The target is the signal recognition particle 19 kDa protein from a Thermoplasmatota archaeon: MVRKERKTWIIYPEYFDKSKSRSEGRRVPTELSVSSPKLKEIGAILDSLDIPNRLEKYQHHPASWYEGNGRVFIPKQKGSKQEILKIIAEKLKERKKEQ

The starting binder is a nanobody: QVQLQESGGGLVQAGGSLRLSCAASGSLSIFDDLGWYRQAPGKQRELVAAIKPGGRIVYANSVKGRFTISRDNAANTVYLQMNSLKPEDTAVYYCNVQRYISEDEAYEYWGQGTQVTVSS

Predicted starting complex, target first:
Amino acid sequence: MVRKERKTWIIYPEYFDKSKSRSEGRRVPTELSVSSPKLKEIGAILDSLDIPNRLEKYQHHPASWYEGNGRVFIPKQKGSKQEILKIIAEKLKERKKEQ
Amino acid sequence: QVQLQESGGGLVQAGGSLRLSCAASGSLSIFDDLGWYRQAPGKQRELVAAIKPGGRIVYANSVKGRFTISRDNAANTVYLQMNSLKPEDTAVYYCNVQRYISEDEAYEYWGQGTQVTVSS
Repeated sequence: MVRKERKTWIIYPEYFDKSKSRSEGRRVPTELSVSSPKLKEIGAILDSLDIPNRLEKYQHHPASWYEGNGRVFIPKQKGSKQEILKIIAEKLKERKKEQ
Repeated sequence: QVQLQESGGGLVQAGGSLRLSCAASGSLSIFDDLGWYRQAPGKQRELVAAIKPGGRIVYANSVKGRFTISRDNAANTVYLQMNSLKPEDTAVYYCNVQRYISEDEAYEYWGQGTQVTVSS
């Protein structure tokens, strides 16, 4: 069976990391960011939103900031990527109870 | 439309070797990320090895030193040489290639998979 090409979005834990500047990978406002976002947490949130997802962990020293803590692949969703990122960020904050 | 076909899987005793091939129906040179993934029963598909933009190679820790990914652009084929195989390596192995639109968006293509079974 031959699979057709698919447009996917790639999401990195650094997108939500309060300790990162935008040039270091943050993609949501600091007010929506959390300390030490984890790949498994993002996966669990996507599962709770009924969004198919695939986690990819890197066990080696990565060449770039965005590969160091792994990444998540999701099919392109309706709406903007920024909208889904903000939803994920809000859920991460709920889980971590940011001060 | 790019098609990927894996081959080279099969049954092998622990300690043995297999070489997987992933033949593309078009040029591999248009892809930015080439890789092998595997999925054992009841587990999520996981990265095994990848060739990243610029030629940097990444391996899962569980296969480092035993597996080698390579490519032959003239043959439009990606290889996975698997040595010192263990029963834990038993899985369906999938070829994956990606053409990035940006650092965080891509077109992604999968093969159908080839079964590797390692008996003790």

Residues are numbered sequentially along each chain, without an antibody numbering scheme. Nothing here is measured in the laboratory; all structures and binding effects are computational predictions.

The binder's CDR3 lies along a target strand, its Asp104, Ala106 and Glu108 making backbone hydrogen bonds with the target's Ile10, Thr8 and Arg6. Binder framework residues meet the target's Arg54 and Glu56, while CDR1 and CDR2 reach its Arg71, Tyr58 and Glu67. Each variant is compared with the working design, the best so far. All mutations are in the binder.

Q: Say whether Q98L/A106P raises predicted binding.

A: It doesn't; it lowers it sharply, and the starting design stays. In CDR3, Gln98 rests on the target's Phe73 and Ala106 pairs with its Thr8. The variant cannot be placed reliably. Proline lacks the backbone NH used in strand pairing, making it a suspect, though the mutations are not separated here.

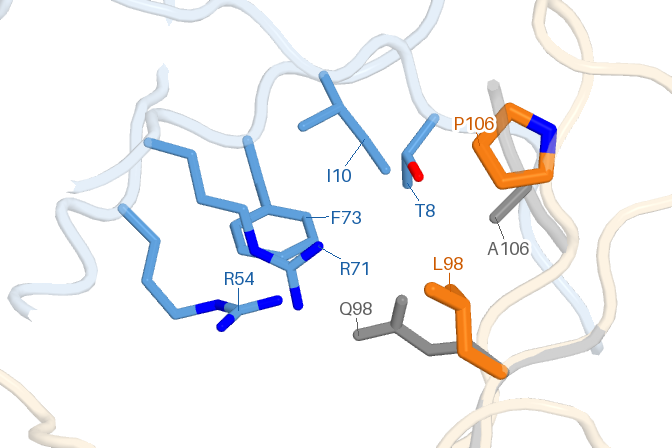
A106P and Q98L, laid onto the earlier pose near target Thr8 and Phe73, with old side chains gray, new ones orange and target residues blue. Only one of the repeated predictions is pictured each time, with dashes for its possible hydrogen bonds; some don't hold up in repeat predictions, and the text doesn't count them.

Q: Does the D33E/E105L/A106V variant enhance binding?

A: Yes, it enhances predicted binding and becomes the working design. In CDR1, Glu33 keeps the salt bridge to the target's Arg71, despite nearing its like-charged Glu56. Leu105 gives up a salt bridge to target Lys7 but still covers Trp9. Val106 retains the pairing with target Thr8, and valine generally suits strands. No single mutation can claim the gain.

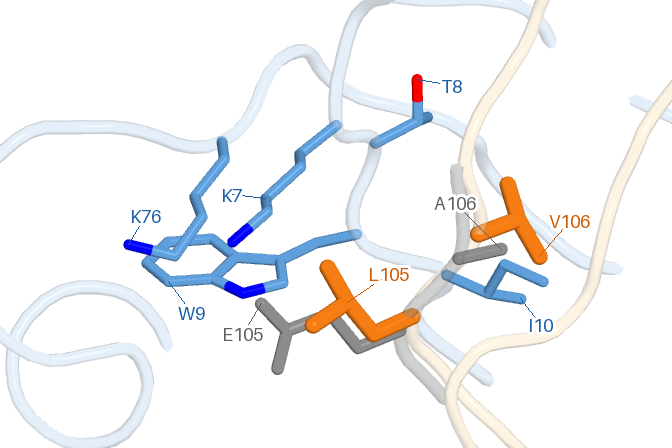
E105L and A106V beside target Lys7, Thr8 and Trp9.

Q: May I ask whether K52R/V106Y is bad news for binding?

A: Yes, it is predicted to be very bad news, and the variant is dropped. Lys52 in CDR2 already sits near the target's positive Arg71, and Val106 pairs with its Thr8. Either larger replacement might crowd the interface, but there is no dependable pose to check.

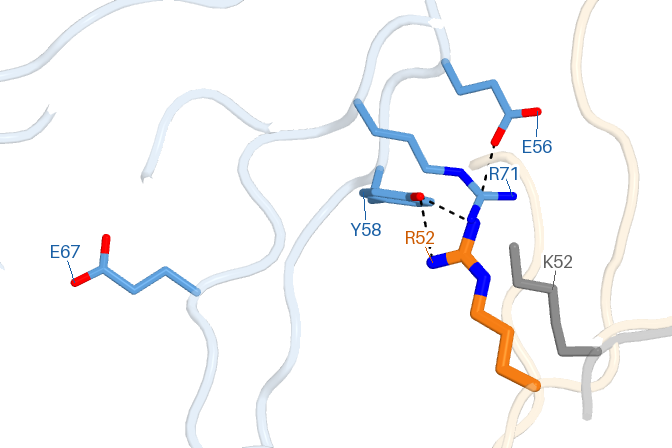
K52R near target Glu56, Tyr58 and Arg71.

Q: Is I57L/E103R likely to make the binder stickier?

A: Yes, it is predicted to be stickier, and both mutations carry forward. In CDR2, Ile57 has no stable contact, while Leu57 grazes the target's His61. In CDR3, Glu103 only brushes target Ile10 and Tyr12, whereas Arg103 forms a backbone hydrogen bond to Tyr12. The binder's Asp104 also gains one to target Lys81. A better-seated loop may explain the gain.

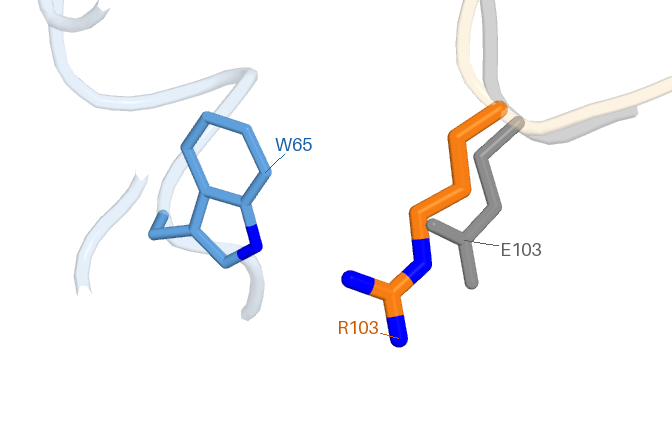
E103R with target Trp65.

Q: I would appreciate your view: does Y109T make the binder stick better?

A: No, it makes predicted binding much worse and is discarded. Tyr109, late in CDR3, lies against the target's Glu5. With threonine, no trustworthy pose emerges, suggesting that the large ring helps seat this end of the loop.

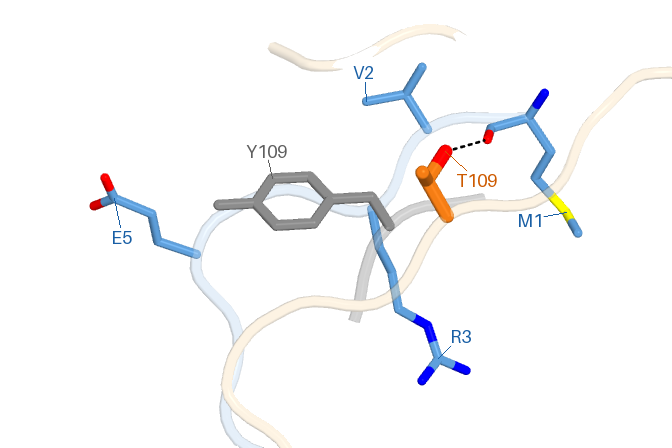
Y109T near target Val2, Arg3 and Glu5.

Q: Say whether E33Y/D104I/Y107D raises predicted binding.

A: It doesn't; it lowers it greatly, so the working design stands. The mutations remove the charges that pair Glu33 with target Arg71 and Asp104 with target Arg27 and Lys81. They also put an acid where Tyr107 lies against target Glu5 and Lys7. The variant's placement is uncertain, and any of these could be responsible.

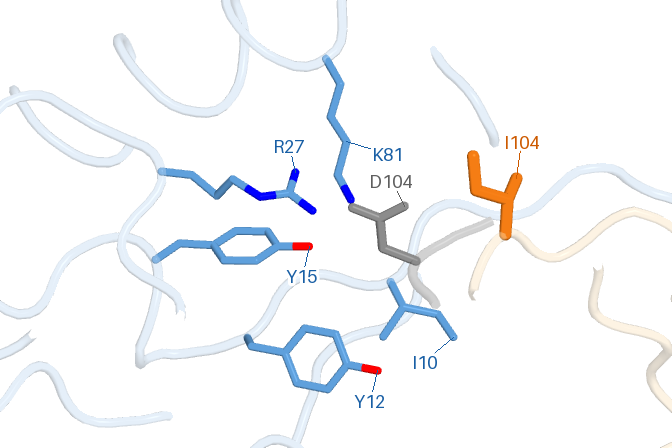
D104I, laid onto the earlier pose near target Tyr15, Arg27 and Lys81.

Q: Does the D104E variant enhance binding?

A: No, it reduces predicted binding severely and is not kept. Besides its salt bridges, Asp104 hydrogen-bonds to the target's Tyr15 and nestles against its Ile10. Glutamate keeps the charge but adds a methylene, and yields no reliable pose. Charge alone is apparently not enough.

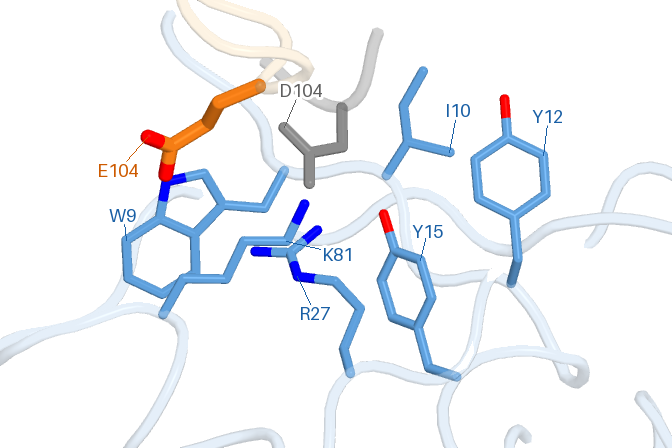
D104E among target Ile10, Tyr15, Arg27 and Lys81.

Q: If you don't mind, is L57D/Y100D/L105W bad news for binding?

A: Yes, the predicted loss is large, and none is retained. Asp57 loses the faint touch on target His61. In CDR3, Asp100 loses the tyrosine's hydrogen bond to target Arg71, perhaps being too short to use its opposite charge. Trp105 covers target Lys7 as well as Trp9, but the binder's Lys52 loses a salt bridge to target Glu56.

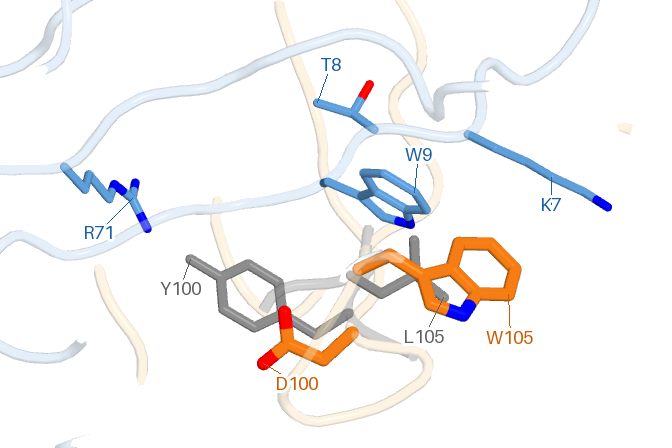
L105W and Y100D with target Lys7, Trp9 and Arg71.

Q: Is L57M/V106M/Y107L likely to make the binder stickier?

A: No, it is predicted to be less sticky and is set aside. Met57 slips away from target His61. Met106 keeps the pairing with target Thr8 and extends to Ile10 and Phe73, while Leu107 meets target Glu5 and Lys7 as tyrosine does. These contacts do not explain the decline.

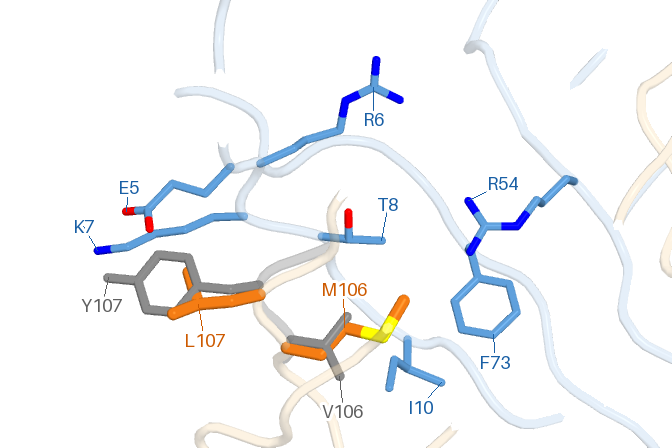
V106M and Y107L near target Glu5, Lys7, Thr8, Ile10 and Phe73.

Q: In your view, does V58I/R103S/D104N make the binder stick better?

A: No, it makes predicted binding far worse, and the working design remains. Val58 in CDR2 leans on the target's Tyr58, and Arg103 bonds through the backbone to its Tyr12. Asn104 resembles aspartate in shape but cannot form its salt bridges. That is a plausible cause, though the variant has no convincing pose and the mutations act together.

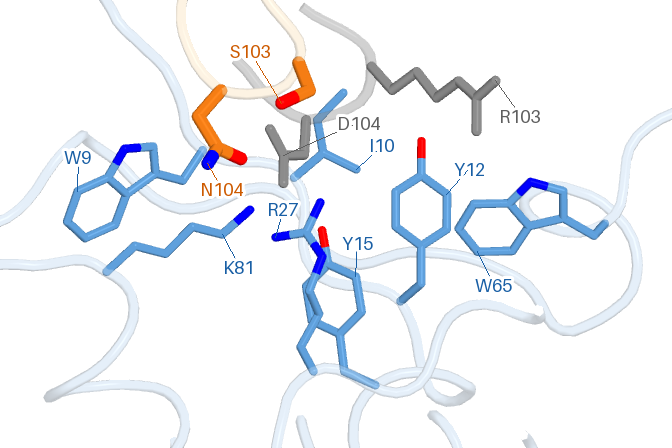
D104N and R103S, laid onto the earlier pose near target Tyr12, Arg27 and Lys81.

Q: Say whether R56N raises predicted binding.

A: It doesn't; binding is about flat, and Arg56 stays. This CDR2 arginine rests on the target's His61 and forms a salt bridge with its Glu67. Asparagine merely skims target His61 and Ala63, and the binder's Lys52 loses its bridge to target Glu56. These salt bridges seem to contribute little.

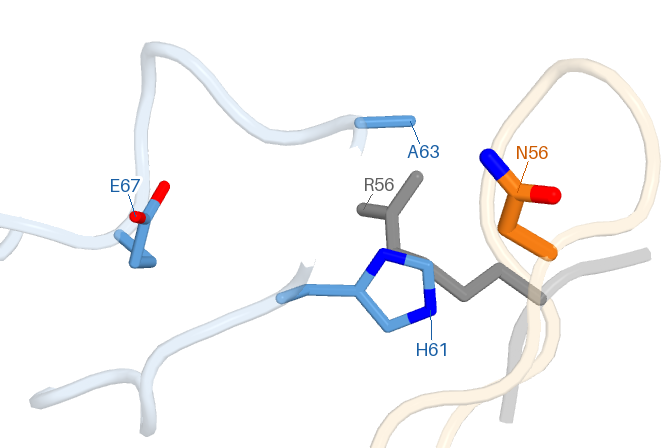
R56N near target His61, Ala63 and Glu67.

Q: Does the Y100K variant enhance binding?

A: No, it reduces predicted binding steeply and is dropped. Tyr100 hydrogen-bonds to the target's Arg71; with lysine, the binder has no clear placement. Repulsion may contribute, but the variant containing Asp100 also fares badly, so the tyrosine's shape and hydroxyl may be what matters.

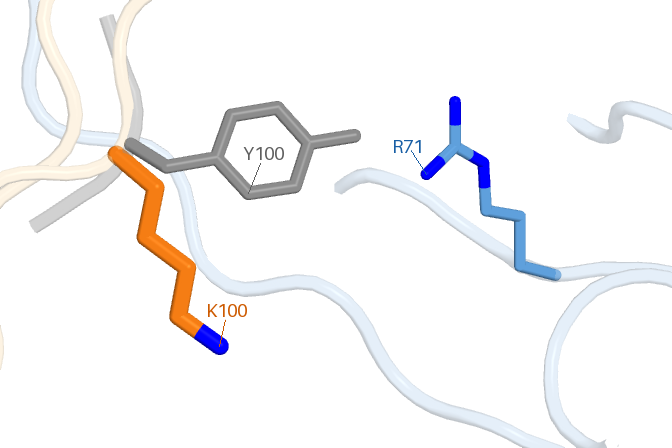
Y100K, laid onto the earlier pose beside target Arg71.

Q: Might I ask whether E33D/K52I/V106P is bad news for binding?

A: Yes, it is predicted to be seriously bad news, and nothing carries forward. Asp33 restores the starting residue opposite target Arg71. Ile52 cannot make the lysine's polar contacts with target Glu56 and Tyr58, and Pro106 again removes a backbone NH facing target Thr8. The pose is too uncertain to assign blame.

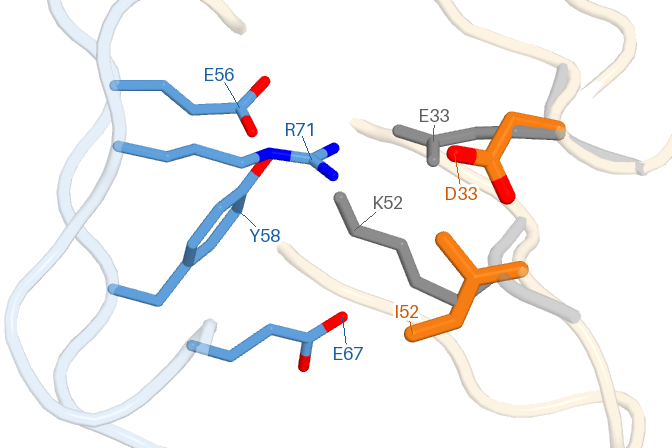
K52I and E33D, laid onto the earlier pose near target Glu56, Tyr58 and Arg71.

Q: Is E33D/Y107N likely to make the binder stickier?

A: No, predicted binding is essentially unchanged, as is the working design. Asp33 keeps the salt bridge to target Arg71 without the close approach to Glu56. Asn107 holds on to target Glu5 but loses Lys7. Both positions may be tolerant, or their effects may cancel.

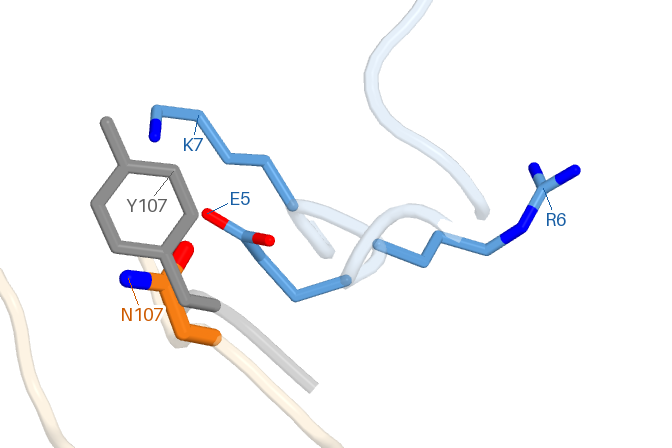
Y107N beside target Glu5, Arg6 and Lys7.

Q: I would welcome your view: does Q98L make the binder stick better?

A: Yes, it improves predicted binding and joins the working design. Gln98 here makes only glancing contact with the target's Arg54, Arg71 and Phe73. Leucine settles against Phe73, probably because a nonpolar side chain suits that ring. This also points to proline as the problem in Q98L/A106P, although the background differs.

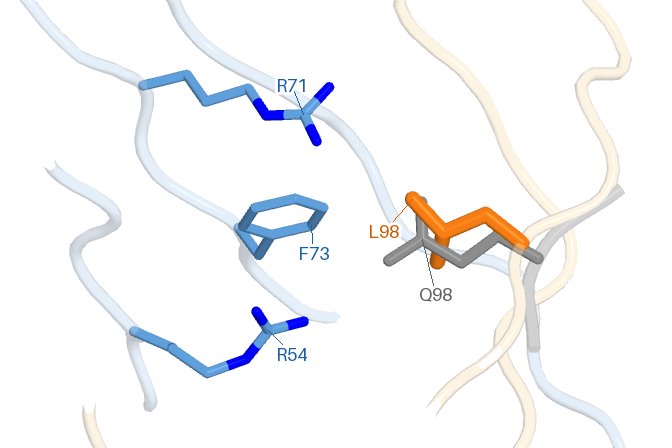
Q98L near target Arg54, Arg71 and Phe73.

Q: Say whether D104E/L105D raises predicted binding.

A: It doesn't; it lowers it, and neither mutation is kept. This time Glu104 retains the bonds to target Ile10, Tyr15, Arg27 and Lys81, so glutamate can fit, but it no longer packs against Ile10. Asp105 scarcely reaches target Trp9, which leucine covers. Lost nonpolar contact at either position may explain the drop.

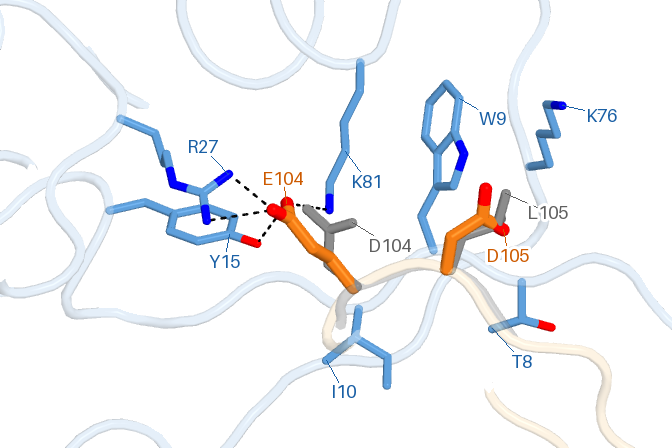
D104E and L105D with target Trp9, Ile10, Tyr15, Arg27 and Lys81.

The best design overall carries D33E/I57L/Q98L/E103R/E105L/A106V. It is predicted to bind far better than the start, with moderate confidence in the modelled interface.

Its sequence is: QVQLQESGGGLVQAGGSLRLSCAASGSLSIFDELGWYRQAPGKQRELVAAIKPGGRLVYANSVKGRFTISRDNAANTVYLQMNSLKPEDTAVYYCNVLRYISRDLVYEYWGQGTQVTVSS

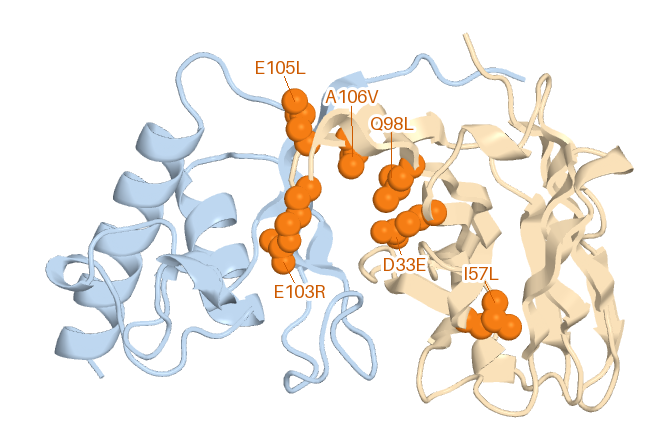
The final complex, with the target pale blue, the binder pale orange and side chains that differ from the start as orange spheres.

For this target, the predictions favor a CDR3 whose backbone at 104, 106 and 108 pairs with the target's Ile10, Thr8 and Arg6. The binder's position 104 prefers aspartate, facing target Tyr15, Arg27 and Lys81. Tyrosines belong at 100 and 109, against target Arg71 and Glu5, and leucine at 98, against target Phe73.

With less certainty, the predictions favor leucine at 105 over target Trp9, valine at 106, Leu57 together with Arg103, lysine at 52 and an acid at 33 opposite target Arg71. The framework contacts with target Arg54 and Glu56 persist but are untested, while binder positions 56 and perhaps 107 allow some freedom. The predictions argue against proline or bulky residues at 106, a charge at 100, a small residue at 109 and even conservative changes at 104.